# Editing an antibody Fv against a Bacteroidaceae HTH domain-containing protein

The antibody covered a broad face of its target, an HTH domain-containing protein from Bacteroidaceae. The footprint ran from a helical surface, where lysines and arginines bordered a hydrophobic patch, across two short strands and their connecting loop to the C-terminal tail.

Target sequence: MKLMLPKDCPKIAQSTLEAIIQNPYITIGQLSEVLKLSERTIKNRIVLLKREGLITRIGSRTSGYWEVFNNV

Starting Fv: VH: QVQLVQSGAEVKKPGASVKVSCKASGYTFTYYNIHWVRQAPGQGLEWMGRIVPYSGNTKYAPRLQDRVTMTRDTSTSTVYMELSSLRSEDTAVYYCARILPVGRDYWGQGTTVTVSS VL: DVVMTQSPLSLPVTLGQPASISCKSSQSLEDILDDNQLNWFQQRPGQSPRRLIYEASNRDSGVPDRFSGSGSGTDFTLKISRVEAEDVGVYYCMQSFQYPFTFGQGTRLEIK

All structures were predicted, and every outcome reflects a computed score for the interface, with nothing measured. Residues are numbered sequentially along each chain, not by an antibody scheme.

At the start, light-chain I32 and L33 in CDR-L1 covered the patch formed by target I28, I46 and W66, while acidic light-chain residues paired with target K50 and R61. CDR-L3 lay against the strands and their connecting loop. The heavy chain reached target R51, T56 and E67, as well as the tail from F69 to V72. Each step was compared with the baseline, the best design up to that point.

## Step 1: heavy-chain V102→A

Heavy-chain V102→A was predicted to be damaging. The CDR-H3 valine had rested against target R51, whereas alanine kept no consistent contact, probably because it was too short to reach. Valine was retained.

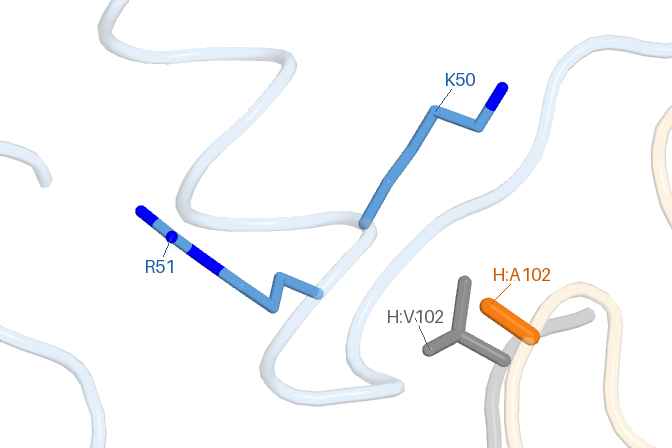
Heavy-chain V102→A beside target K50 and R51, with the old side chain gray, the new one orange and target residues blue. The close-ups each come from a single predicted structure, whose polar contacts are dashed; the text follows the consensus of the predictions, so the two can differ.

## Step 2: heavy-chain P101→L

Heavy-chain P101→L was inferior by the score and was dropped. Proline in CDR-H3 had touched target T56 and F69, while leucine lay against K50 instead. The compact ring may have fitted this spot better, or helped to hold the loop's shape.

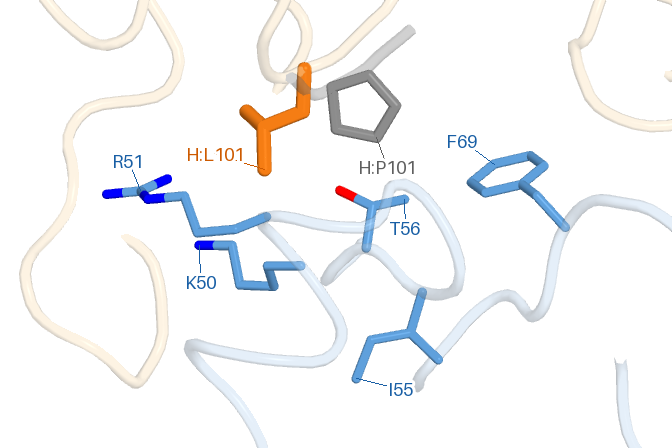
Heavy-chain P101→L among target K50, R51, I55, T56 and F69.

## Step 3: heavy-chain Y31→H

Heavy-chain Y31→H was predicted to be tolerated, with no real gain, so the baseline stood. Either ring at this CDR-H1 position leaned on N70 in the target's tail, suggesting that the contact did not specifically need tyrosine.

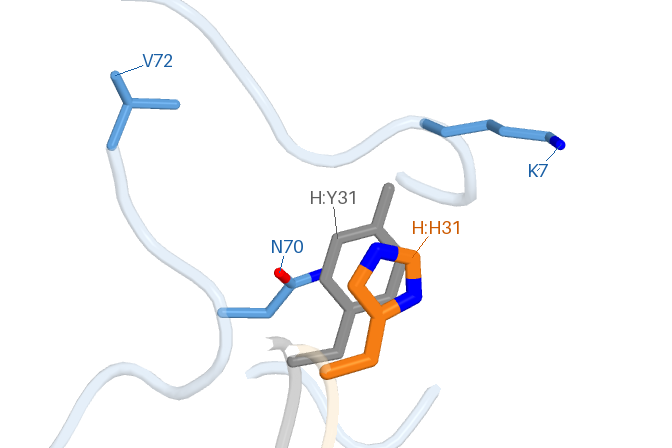
Heavy-chain Y31→H near target K7, N70 and V72.

## Step 4: heavy-chain Y31→R / light-chain Q37→N

Heavy-chain Y31→R / light-chain Q37→N was predicted to be advantageous and became the baseline. Arginine kept the contact with target N70 and added a salt bridge to D8, hydrogen bonds to the backbone of E52 and G53, and packing against L54. Its long, positive side chain offered several hydrogen-bond donors to a region rich in acceptors. Heavy-chain N33 also gained a hydrogen bond to target E67.

In CDR-L1, light-chain Q37 had only grazed target K50 and T56, and asparagine grazed K50 alone. The contacts were far richer at the arginine, but neither edit was tested alone, so the gain belonged to the pair.

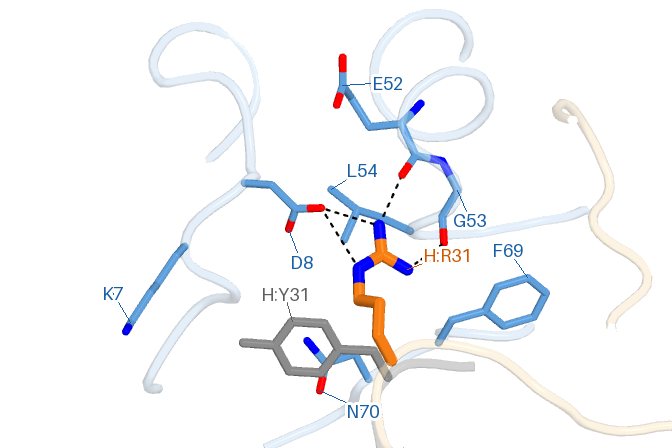
Heavy-chain Y31→R with target D8, E52, G53, L54 and N70.

## Step 5: light-chain L33→E

Light-chain L33→E was far inferior by the score and was discarded. Like leucine, glutamate touched target I46 and W66, and it added a salt bridge to K50. However, backbone hydrogen bonds disappeared between heavy-chain R31 and target G53, and between light-chain D31 and target R61. Stripping water from a carboxylate on a hydrophobic patch probably cost more than the salt bridge returned.

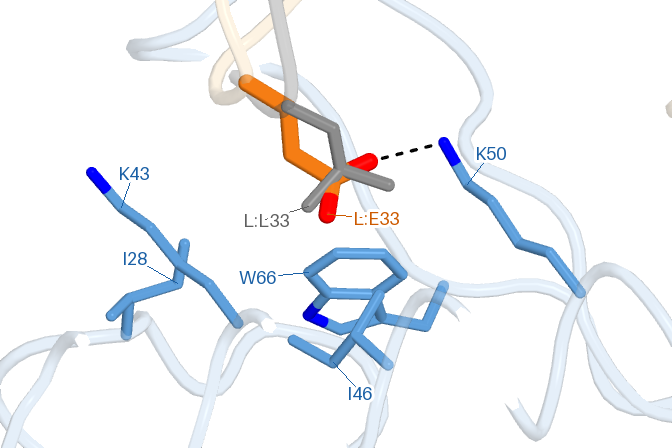
Light-chain L33→E among target I28, K43, I46, K50 and W66.

## Step 6: heavy-chain R31→E / light-chain Y99→R

Heavy-chain R31→E / light-chain Y99→R was predicted to be severely damaging and was not kept. The variant could not be placed reliably on the target, leaving its contacts unknown. In the baseline, heavy-chain R31 had paired with target D8, and light-chain Y99 in CDR-L3 had touched target I58 and hydrogen-bonded to E67. Repulsion from D8 and loss of the tyrosine were both plausible causes.

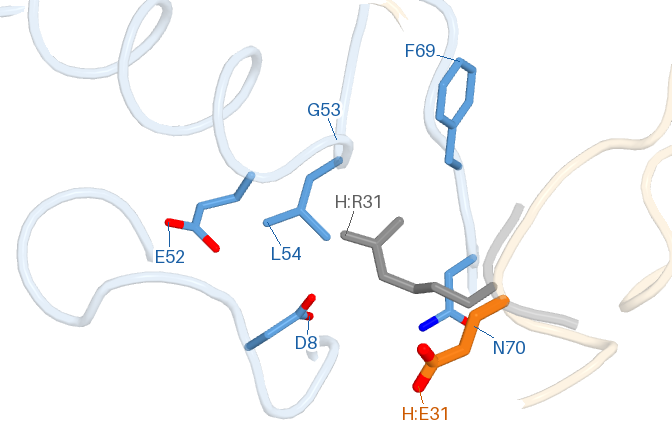
Heavy-chain R31→E laid onto the earlier design's pose, near target D8, E52, G53 and L54.

## Step 7: light-chain D34→W

By the score, light-chain D34→W was inferior, and aspartate stayed. Tryptophan lay against target R61 but could not reproduce the salt bridge to it. Heavy-chain N33 lost its hydrogen bond to target E67, and light-chain I32 its backbone hydrogen bond to target R61. Charge appeared more useful than bulk at this point in CDR-L1.

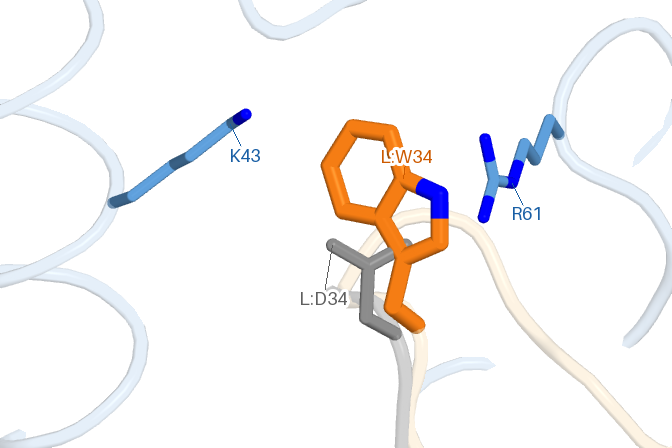
Light-chain D34→W beside target K43 and R61.

## Step 8: heavy-chain K59→T / P101→K

The heavy-chain pair K59→T / P101→K was predicted to be damaging and was set aside. In CDR-H2, threonine gave up a marginal contact with target Y65. Proline had been touching target K50, T56 and F69, while the lysine replacing it met T56, N70 and V72 and bonded backbone to backbone with N70.

The Fv moved on the target. Heavy-chain R31 and N33 gained contacts with target N71, but the arginine lost its bonds to target D8, E52 and G53. The new tail contacts apparently did not compensate, although the effects of the two edits could not be separated.

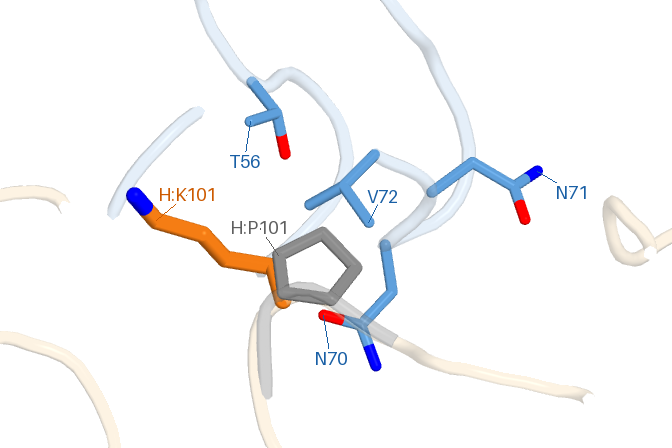
Heavy-chain P101→K near target T56, N70, N71 and V72, with the old binder laid onto the new pose.

## Step 9: light-chain L33→M

Light-chain L33→M was superior by the score and entered the baseline. Methionine preserved the contacts with target I46 and W66 and extended to K43, although heavy-chain N33 lost its hydrogen bond to target E67. Together with the glutamate result, this suggested that the patch preferred a nonpolar side chain, with a longer, flexible one fitting better than branched leucine.

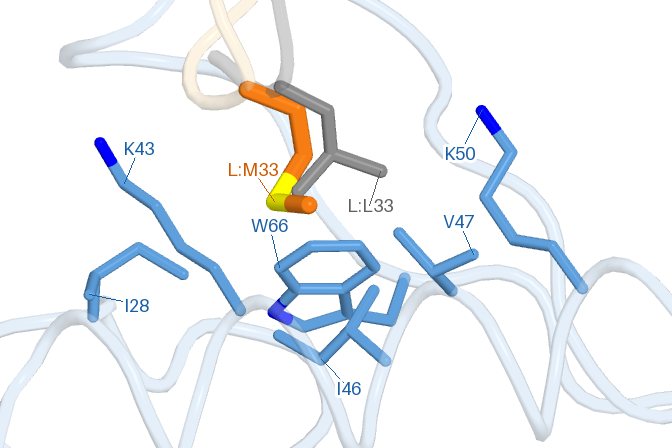
Light-chain L33→M among target K43, I46, V47 and W66.

## Step 10: heavy-chain V102→Y / light-chain S96→V

Heavy-chain V102→Y / light-chain S96→V was about level with the baseline by the score and was not adopted. Tyrosine maintained the packing against target R51 that alanine had lost. In CDR-L3, serine had skimmed target R57 and I58, and valine skimmed only R57, so neither larger side chain found a new partner.

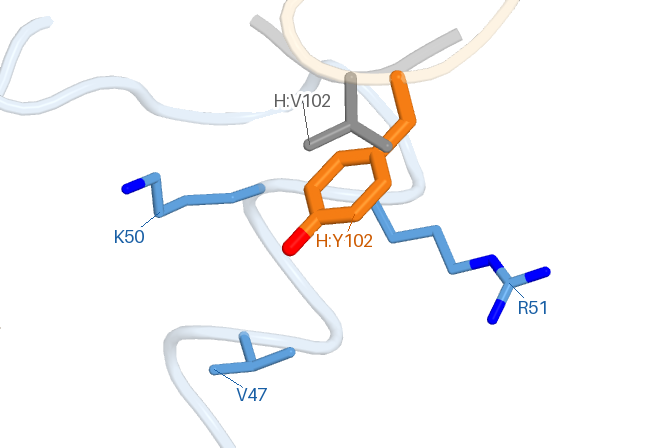
Heavy-chain V102→Y beside target V47, K50 and R51.

## Step 11: light-chain S96→E

Light-chain S96→E was predicted to be tolerated but neutral, leaving the baseline unchanged. Of serine's faint contacts with target R57 and I58, glutamate kept only the first and formed no salt bridge there. Elsewhere, heavy-chain R31 paired with target E52 while losing its bond to G53, heavy-chain V52 met target F69, and light-chain D34 paired with target K43. Why these additions brought no gain was unclear.

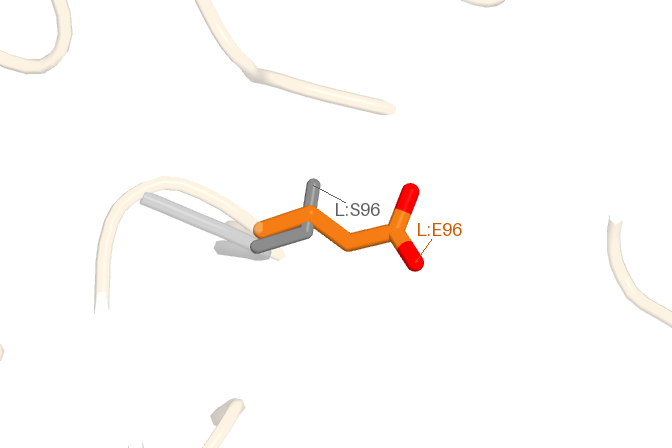
Light-chain S96→E, with no target residue close enough to be drawn.

## Step 12: light-chain Y99→F

Light-chain Y99→F was predicted to be strongly damaging, so tyrosine remained. Phenylalanine still rested on target I58 but lacked the hydroxyl that had bonded to E67. Heavy-chain N33 regained its own bond to target E67 without rescuing the design. Since the edit removed only the hydroxyl, tyrosine's hydrogen bond was probably a key anchor.

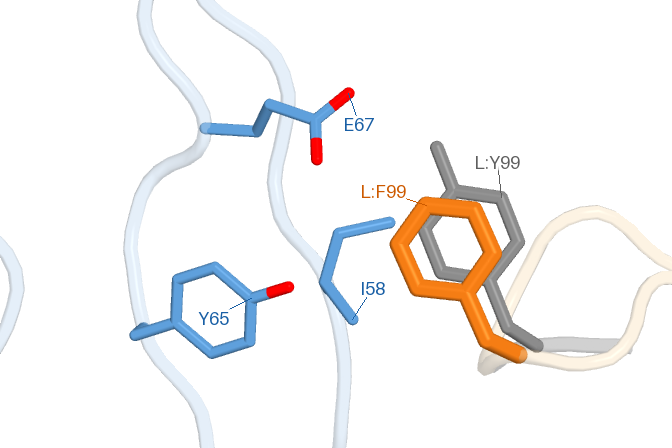
Light-chain Y99→F with target I58, Y65 and E67.

## Step 13: heavy-chain N33→E / R50→K

With heavy-chain N33→E / R50→K, the score was essentially unchanged, and the baseline held. Lysine in CDR-H2 conserved arginine's salt bridge to target E67. Glutamate in CDR-H1 touched target F69 as asparagine had, but brought a negative charge close to E67. The lysine may have softened that repulsion.

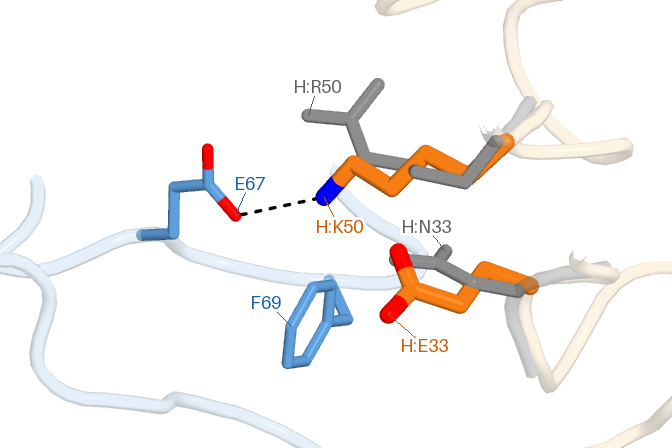
Heavy-chain N33→E / R50→K beside target E67 and F69.

## Step 14: light-chain I32→F / D34→G

Light-chain I32→F / D34→G was markedly inferior by the score and was rejected. Phenylalanine retained isoleucine's packing against target I28, R57, R61 and W66, but lost T27 and the backbone hydrogen bond to R61. Glycine removed the salt bridge to target R61, and light-chain D31 also lost its backbone bond to that residue. The disrupted network around target R61 was a likely cause, though neither edit could be blamed alone.

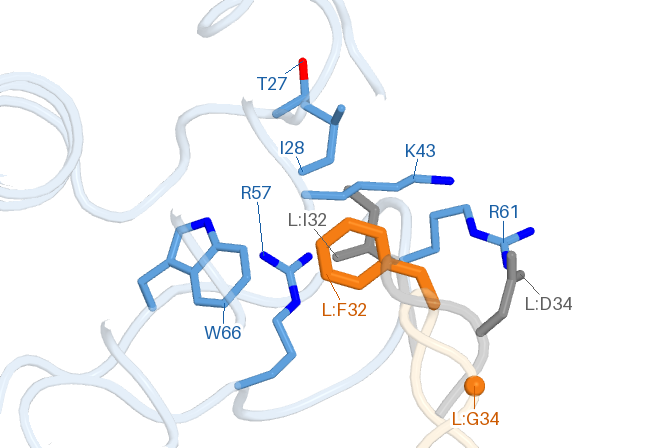
Light-chain I32→F / D34→G among target T27, I28, R57, R61 and W66.

## Step 15: heavy-chain N33→A

Heavy-chain N33→A was predicted to be advantageous and was carried forward. Alanine kept the contact with target F69, heavy-chain V52 joined it there, and light-chain D34 gained a salt bridge to target K43. A small nonpolar residue may have suited the aromatic ring better than asparagine or glutamate. Both added contacts had also appeared without benefit in step 11, however, so they did not fully explain the gain.

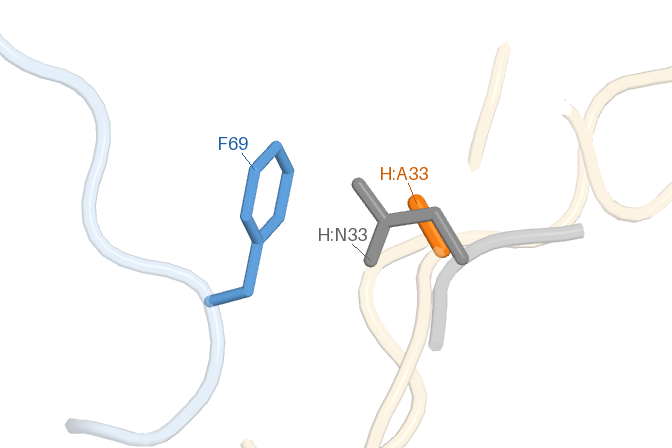
Heavy-chain N33→A against target F69.

## Step 16: heavy-chain I99→L / P101→S

Heavy-chain I99→L / P101→S was predicted to be tolerated, scoring about the same as the baseline without replacing it. Neither isoleucine nor leucine in CDR-H3 consistently reached the target. Serine exchanged proline's packing against target T56 for glancing contacts with K50, I55 and T56. Given the earlier leucine and lysine variants, small size seemed more important at heavy-chain position 101 than the proline ring itself.

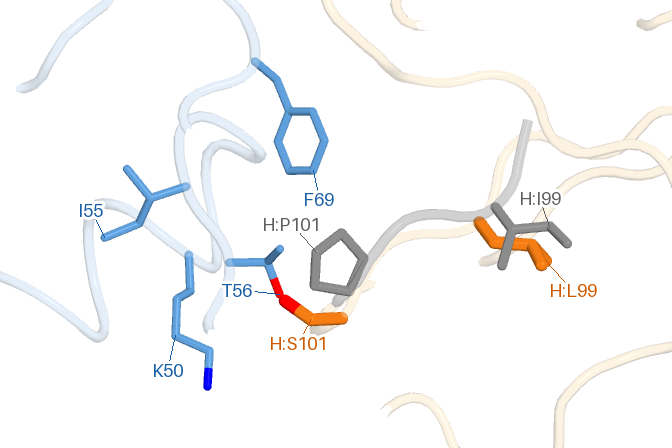
Heavy-chain I99→L / P101→S near target K50, I55, T56 and F69.

## The resulting design

The best design came from step 15 and carried heavy-chain Y31→R / N33→A and light-chain L33→M / Q37→N. It was far superior to the starting Fv by the score, and its interface was predicted with confidence.

Final Fv: VH: QVQLVQSGAEVKKPGASVKVSCKASGYTFTRYAIHWVRQAPGQGLEWMGRIVPYSGNTKYAPRLQDRVTMTRDTSTSTVYMELSSLRSEDTAVYYCARILPVGRDYWGQGTTVTVSS VL: DVVMTQSPLSLPVTLGQPASISCKSSQSLEDIMDDNNLNWFQQRPGQSPRRLIYEASNRDSGVPDRFSGSGSGTDFTLKISRVEAEDVGVYYCMQSFQYPFTFGQGTRLEIK

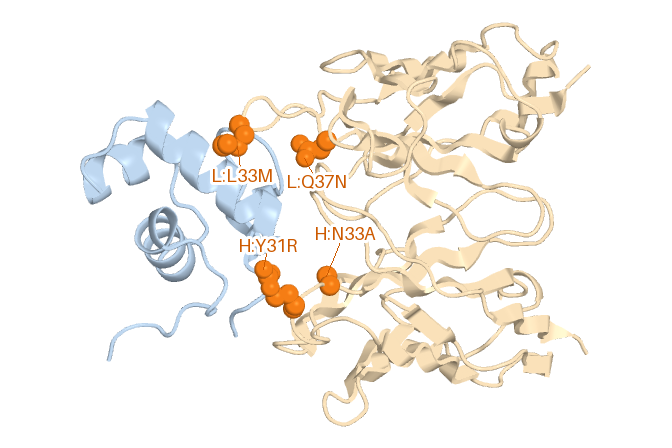
The whole final complex, with the target pale blue, the binder pale orange and side chains that differ from the start as orange spheres.

## What this target wanted from a binder

On the light chain, the predictions favored aliphatic side chains over the hydrophobic patch, with acids around its rim. Light-chain I32 and M33 covered target I28, I46 and W66. Light-chain E30 and D34 paired with target R61, and light-chain D35 and E55 with target K50. Along the strands, light-chain Y99 needed its hydroxyl for target E67, while the unedited light-chain F97 and F101 contacted target G59 and I58, respectively.

On the heavy chain, the favored design placed arginine at position 31 toward target D8 and the nearby backbone, alanine at 33 against target F69, and a positive residue at 50 beside target E67. CDR-H3 scored best with a compact residue at 101 and enough bulk at 102 to reach target R51.

The predictions argued against putting an acid on the hydrophobic patch, removing the light-chain Y99 hydroxyl, disturbing the bonds around target R61, or crowding heavy-chain position 101. An extra salt bridge was not in itself a reliable sign of stronger predicted binding.